The antibody Fv covered a surface of Corynebacterium cytochrome b5 formed mostly by loops, where histidines and basic side chains lay among nonpolar residues. All structures and outcomes were computed, with each change judged by scoring the modelled interface, and none was measured in an experiment.

Target sequence: MPPNPNVGDATKLERTFTQEELSIIEDRTFTMEEVAEHNGADGKDAYVVVNDVVYDVSNIPSWVRGMHHGVKAGTDATDQFVNSTHDSKTLEKLTVVGGVEP

Starting Fv: VH: EVQLVESGGGLVQPGGSLRLSCAASGFTLSDYDMSWVRQAPGKGLEWVSVIEDDGSTSYADSVKGRFTISRHNSKNTLYLQMNSLRAEDTAVYYCARDVSGFDVWGQGTTVTVSS VL: DIVMTQSPSFLSASVGDRVTITCRASQGIDIFVAWYQQKPGKAPKLLIYAADRLESGVPSRFSGSGSGTEFTLTISSLQPEDFATYYCQQDYSSPKTTFGQGTKLEIK

Folding the sequences together gives this model.
Amino acid sequence: MPPNPNVGDATKLERTFTQEELSIIEDRTFTMEEVAEHNGADGKDAYVVVNDVVYDVSNIPSWVRGMHHGVKAGTDATDQFVNSTHDSKTLEKLTVVGGVEP
Amino acid sequence: EVQLVESGGGLVQPGGSLRLSCAASGFTLSDYDMSWVRQAPGKGLEWVSVIEDDGSTSYADSVKGRFTISRHNSKNTLYLQMNSLRAEDTAVYYCARDVSGFDVWGQGTTVTVSS
Amino acid sequence: DIVMTQSPSFLSASVGDRVTITCRASQGIDIFVAWYQQKPGKAPKLLIYAADRLESGVPSRFSGSGSGTEFTLTISSLQPEDFATYYCQQDYSSPKTTFGQGTKLEIK
Repeated sequence: MPPNPNVGDATKLERTFTQEELSIIEDRTFTMEEVAEHNGADGKDAYVVVNDVVYDVSNIPSWVRGMHHGVKAGTDATDQFVNSTHDSKTLEKLTVVGGVEP
Repeated sequence: EVQLVESGGGLVQPGGSLRLSCAASGFTLSDYDMSWVRQAPGKGLEWVSVIEDDGSTSYADSVKGRFTISRHNSKNTLYLQMNSLRAEDTAVYYCARDVSGFDVWGQGTTVTVSS
Repeated sequence: DIVMTQSPSFLSASVGDRVTITCRASQGIDIFVAWYQQKPGKAPKLLIYAADRLESGVPSRFSGSGSGTEFTLTISSLQPEDFATYYCQQDYSSPKTTFGQGTKLEIK
């Protein structure tokens, strides 16, 4: 059985954003310290970062414990996403809440 | 009430095929990562396959190329198609919901592969 | 694959004892460990997730600890109903997950 072509493919980080998403990314910039406050614990929102974009995963049922497949909310998950079976369409379904300063 | 119920197990000859079903109630199956986990008689737990909420699938090396996980969203049902069955596939097969740990399990369905 | 090695494989203890089961991962897995109880003829039951978080409905005598490569499940005061086999599981690697070989706990 051939390996999953998404695993290790960094080009899947090159998703297209809508104009609304681009505006949100430009209007709200997070430090990683701020992102870490949104860790899904104690009733807090759950955020994850992929390729310097901050996503809200709070209402996604698979994230109800503040984590998913080796990724904790409140962290940068770029490497985990690249090494996962997911493609850019998974990111396109998530709510963008801002960007991260490089 | 959250529940998973497996069915479709039975006796099958080596090289044969069998399809397992797992009916979910109390939650939307396609919102979660769903796995099959098996247990050979007297042995430990072995993960078999997962279908994730986005439809991505993955398999243990021992079953890759022979087993196919799928779901039917309108029926709220998970499936495992097992082809080219071997004696070592003999086990109780569980379906399980994965939320950073398997928090819901079915009762299991028994597959026996024997001539 | 990440190998999860449990110790001991068999354990015999008395009601009221404190029991500790350990699990070692073949590589660092952060806190992505779950623990399960399985009684004969039954499906496994989740006890602990994220190394130290107690699943809802699980008695408080169960606890978990550890991070990285070394993890423990503790039963603070063993009860007769705790006769079972216990499994650890890593949920770190995507897409594969693996279980330890199990620890059979017998109550005297």

Numbering ran sequentially along each chain. HC and LC mark the binder's heavy and light chains, and residues without a prefix belong to the target.

At the start, HC CDR3 lay against V64, R65 and M67, while HC CDR1 reached P61, H68 and H69, and HC CDR2 hydrogen-bonded to S62, H86 and T90. LC F32 covered M67, G70, V71 and K72. Salt bridges joined LC D30 to K72 and LC E55 to R65.

HC V99L/LC K96W ranked better than the starting design and became the running best. The leucine kept the valine's packing against V64 and R65 and its backbone hydrogen bond to R65, and also reached S62. In LC CDR3, tryptophan met T85, whereas lysine had lacked a stable partner. The added nonpolar contact plausibly outweighed the loss of HC E52 packing on H86 and of the HC S100 hydrogen bond to the M67 backbone, but neither change could be credited separately.

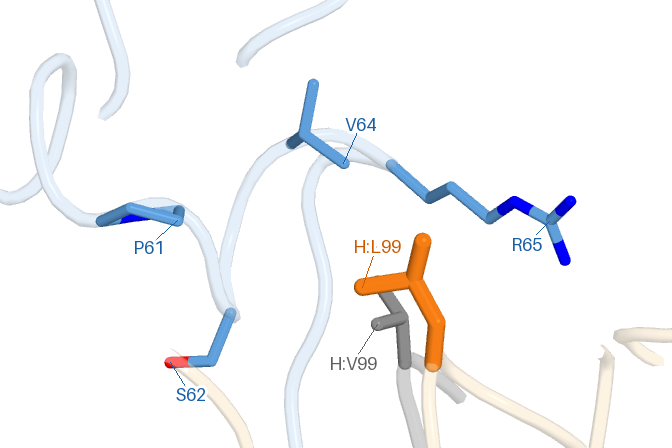
HC V99L beside P61, S62, V64 and R65, with the old side chain gray, the new one orange and target residues blue. Here and below, any dashes link polar atoms that lie close in one sampled model; the description keeps to bonds found in a majority of the models.

HC L99Y/LC A50M ranked far worse than the running best. Tyrosine retained V64 and R65 but exchanged S62 for P61, and methionine in LC CDR2 extended beyond M67 to K72. LC W96 left T85. Despite the new contacts, the larger side chains may have fitted poorly against the target loop.

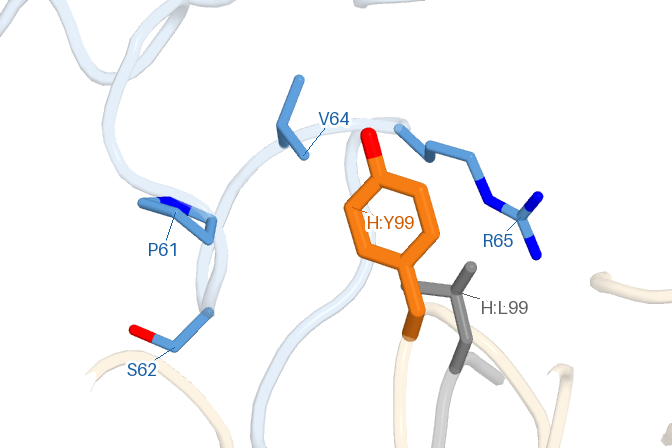
HC L99Y with P61, S62, V64 and R65.

With HC E52N/D54T, the modelled interface deteriorated. Asparagine kept the hydrogen bond to H86 and packed against it, but threonine lost the aspartate's bonds to H86 and T90. The bonds from HC D33 to H68 and from HC D53 to S62 also disappeared, suggesting a wider disturbance of the polar network around HC CDR2.

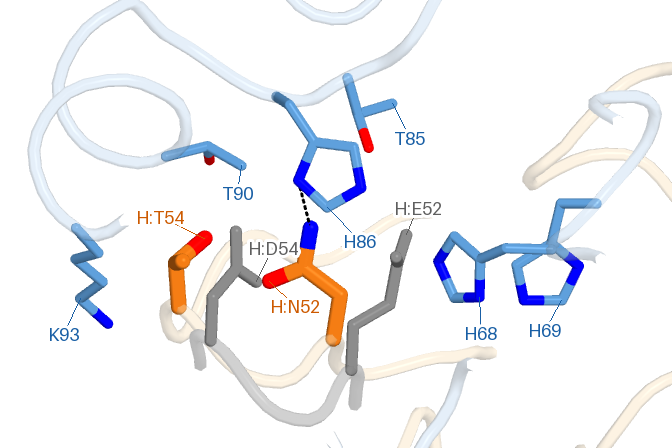
HC E52N/D54T with H68, H69, T85, H86, T90 and K93.

HC D33P/L99Y was computed to be strongly unfavorable. Proline in HC CDR1 rested against H68 and H69, but its side chain could not hydrogen-bond to them as the carboxylate had. Tyrosine again gave up S62, and HC E52 lost its bond to H86. Either change could have accounted for the decline.

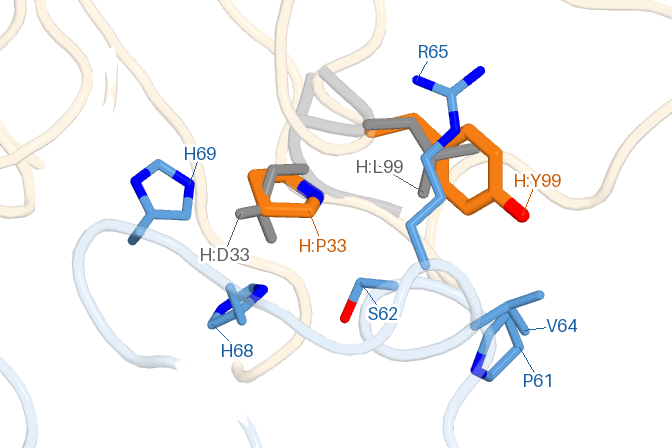
HC D33P/L99Y with P61, S62, V64, R65, H68 and H69.

The variant HC L99E/D103E was inferior by the score. HC E99 preserved the backbone bond to R65 but none of the leucine's packing, and HC E103 only grazed R65, like the aspartate before it. Extra negative charge near this arginine apparently did not compensate for the missing nonpolar contact.

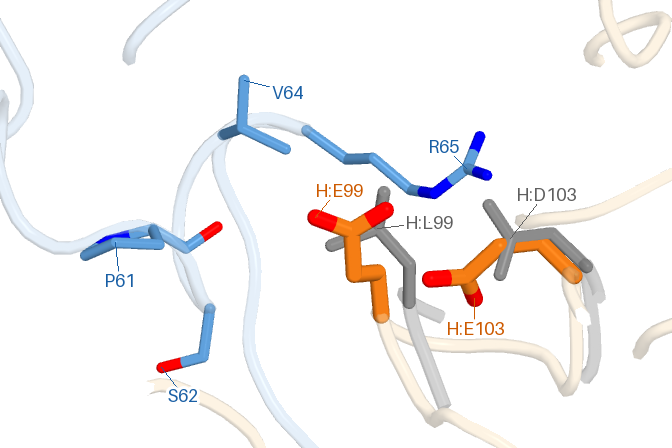
HC L99E/D103E with P61, S62, V64 and R65.

HC S56Y left the ranking essentially unchanged and was not adopted. Serine had hydrogen-bonded to H86, whereas tyrosine lay against T85 and H86 and bonded to both the backbone and side chain of D87. These broader contacts in HC CDR2 brought no net computed benefit.

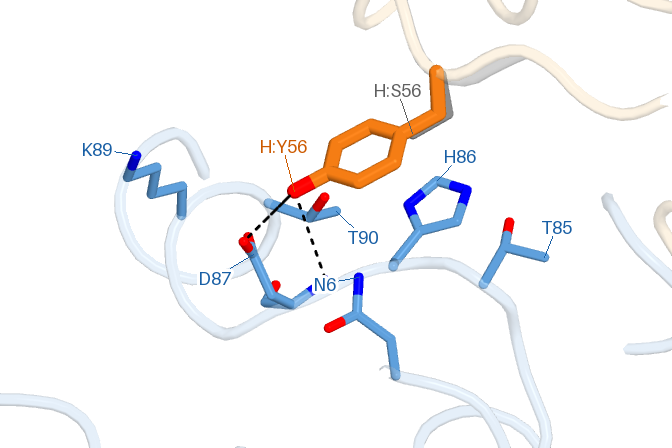
HC S56Y with N6, T85, H86, D87, K89 and T90.

HC D54V/S56Y improved the modelled interface, and both changes were carried forward. Valine gave up the aspartate's hydrogen bonds to H86 and T90 and only brushed H86. Tyrosine packed against H86, bonded to D87 and took over the bond to T90. Because HC S56Y alone had been neutral, the gain depended on HC D54V, by itself or together with the tyrosine. Removing a charge from this acidic loop may have lowered the cost of shedding water.

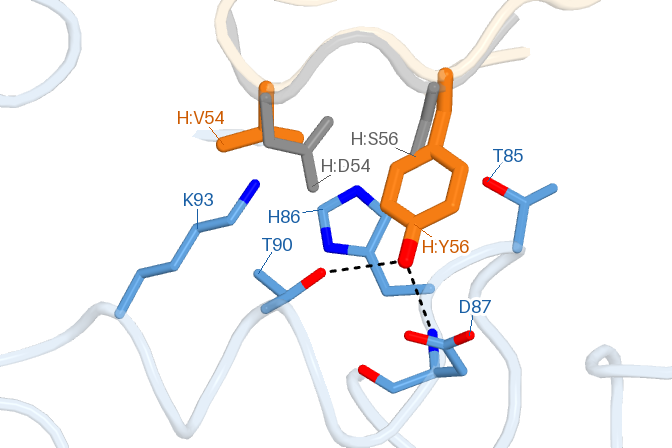
HC D54V/S56Y with T85, H86, D87, T90 and K93.

HC S58A ranked worse than the new running best. Serine had made only marginal contact with T85, and alanine had no persistent contact. Nearby, HC Y56 lost its bond to T90, so the serine hydroxyl may have helped to position HC CDR2.

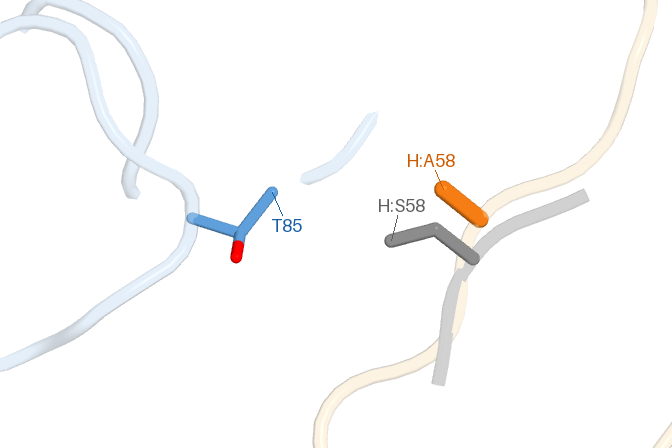
HC S58A with T85.

The modelled interface deteriorated sharply with LC D30Q/F32D. Glutamine abolished the salt bridge to K72. Aspartate, in place of the ring that had covered M67, G70, V71 and K72, merely skimmed H69 and G70. LC CDR1 thus lost charge pairing and broad packing together, and their separate costs were unresolved.

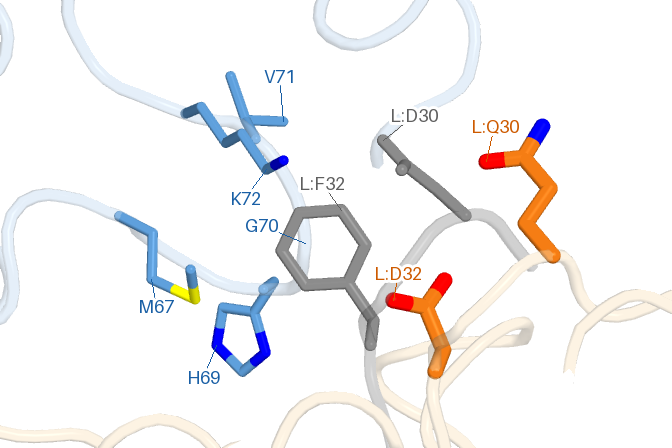
LC D30Q/F32D with M67, H69, G70, V71 and K72.

LC S94D was computed to be favorable and joined the running best. Serine had packed against H69, yet aspartate had no lasting target contact, so its own contacts did not explain the gain. The effect may have been indirect: LC D91 recovered a backbone hydrogen bond to G70 that had been lost with HC D54V/S56Y, and HC D33 shifted from H69 to H68.

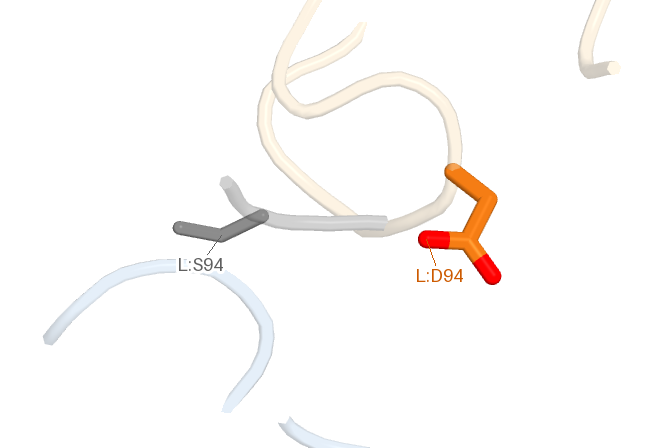
LC S94D, with the old binder laid onto the new pose and no target residue close enough to draw.

HC L99I/LC D91T ranked worse. Isoleucine held V64 and R65 but, like the original valine, missed S62, perhaps because both branch close to the backbone. Threonine lost the packing on H69 and the backbone bond to G70, which passed to LC Y92. LC W96, which by then packed against and hydrogen-bonded to H69, lost those contacts too.

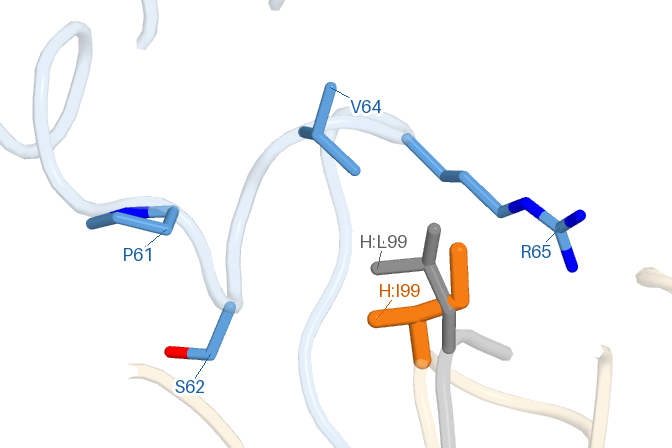
HC L99I with P61, S62, V64 and R65.

HC D31N/S58I was about equivalent by the score, and the running best stood. Asparagine lay against P61 as aspartate had, suggesting that this contact did not need a charge. Isoleucine made fuller contact with T85 than serine had, without a net benefit for the pair.

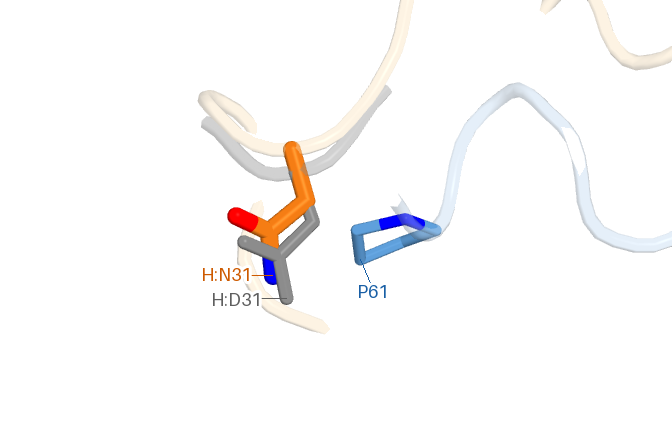
HC D31N with P61.

On its own, LC A50M was inferior by the score. Methionine packed against M67 just as alanine had, and HC S100 gained contact with R65, so no lost interaction explained the result. The space beside M67 may have suited a small side chain. The decline was milder than for HC L99Y/LC A50M, hinting that the tyrosine had added its own penalty, although the backgrounds differed.

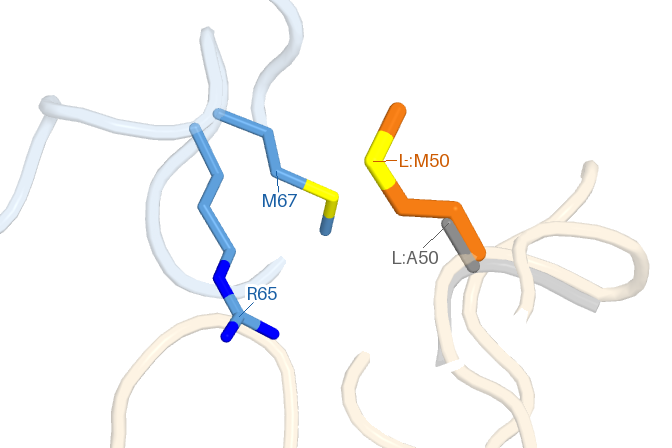
LC A50M with R65 and M67.

For HC L99G/LC R53K, the computed effect was strongly unfavorable. Glycine lost the packing against S62, V64 and R65, and the backbone bond to R65 moved to HC S100. Lysine lost only the arginine's faint contacts with R65 and M67. Removal of the leucine, perhaps with a more flexible HC CDR3, was the likelier cause, though it was not isolated.

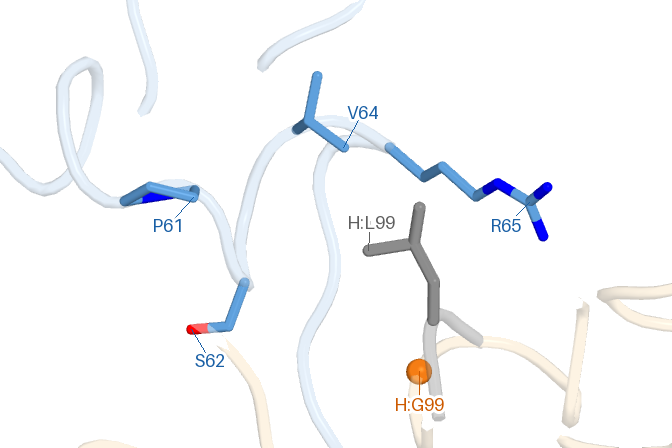
HC L99G with P61, S62, V64 and R65.

The reversion HC Y56S ranked about the same, so tyrosine was retained. Serine bonded to T85 in place of the contacts with H86, D87 and T90, and HC L99 lost its backbone bond to R65. Tyrosine again appeared dispensable, which pointed to HC D54V as the main source of their earlier joint gain.

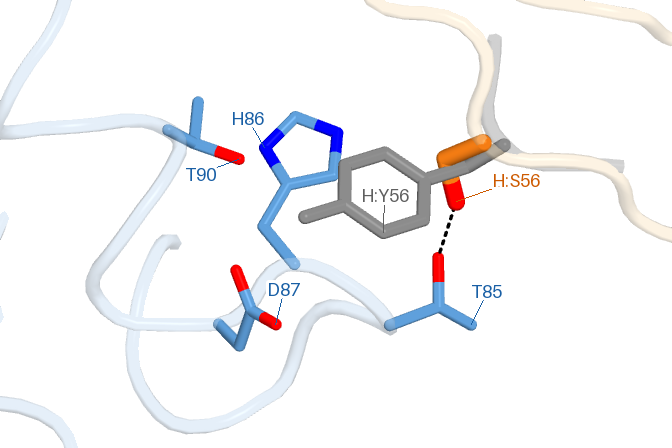
HC Y56S with T85, H86, D87 and T90.

LC D91Y was far inferior by the score. Despite its size, tyrosine made only glancing contact with M67, H69 and G70, and the backbone bond to G70 was gone. LC W96 again disengaged from H69, as it had with LC T91. Aspartate therefore seemed to support an LC CDR3 conformation that fitted this target loop.

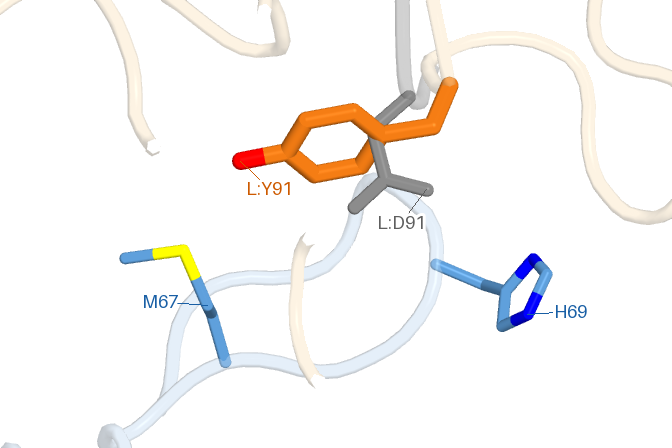
LC D91Y with M67 and H69.

LC F32I/W96F caused a large deterioration of the modelled interface. Isoleucine kept G70 but no longer reached M67, V71 or K72, and phenylalanine lost the tryptophan's packing and backbone bond with H69. Both replacements were hydrophobic, suggesting that size and shape mattered at one or both sites.

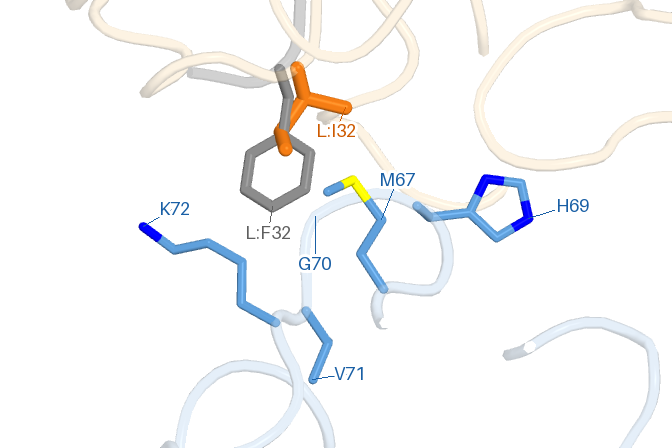
LC F32I with M67, H69, G70, V71 and K72.

The best design overall carried HC D54V/S56Y/V99L and LC S94D/K96W. It ranked far better than the start, and its interface was predicted with confidence.

Final Fv: VH: EVQLVESGGGLVQPGGSLRLSCAASGFTLSDYDMSWVRQAPGKGLEWVSVIEDVGYTSYADSVKGRFTISRHNSKNTLYLQMNSLRAEDTAVYYCARDLSGFDVWGQGTTVTVSS VL: DIVMTQSPSFLSASVGDRVTITCRASQGIDIFVAWYQQKPGKAPKLLIYAADRLESGVPSRFSGSGSGTEFTLTISSLQPEDFATYYCQQDYSDPWTTFGQGTKLEIK

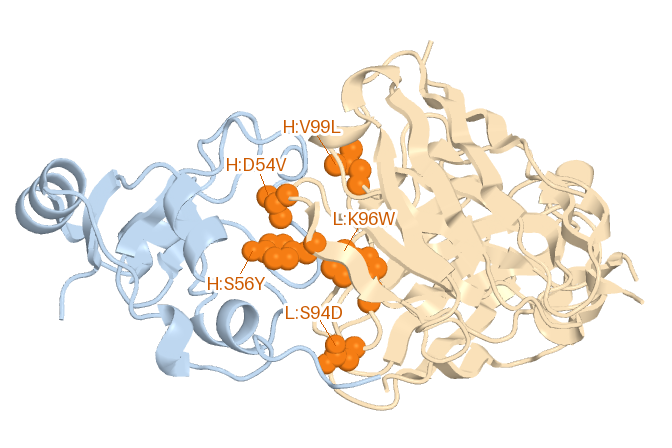
The final complex, with the target pale blue, the binder pale orange and side chains that differ from the start as orange spheres.

Overall, the predictions favored a close fit along the target loop from P61 to K72. Leucine at HC 99 spanned S62, V64 and R65, and variants with glycine, valine, isoleucine, glutamate or tyrosine there all ranked lower, though each also differed at another position. The preferred design placed aromatic LC F32 across M67 and G70 to K72, bulky LC W96 against H69, and small LC A50 beside M67. Its polar contacts came from HC D33 at H68, HC E52 at H86, HC D53 at S62 and the LC D91 backbone at G70, with acidic LC D30 and LC E55 opposite K72 and R65.

At the edges, the predictions favored valine at HC 54 and aspartate at LC 94, despite little direct contact, and accepted serine or tyrosine at HC 56. They argued against methionine at LC 50, alanine at HC 58 and tyrosine at LC 91, and against combinations that removed the aromatic packing, the K72 salt bridge or the hydrogen bonds from HC D33 to both histidines.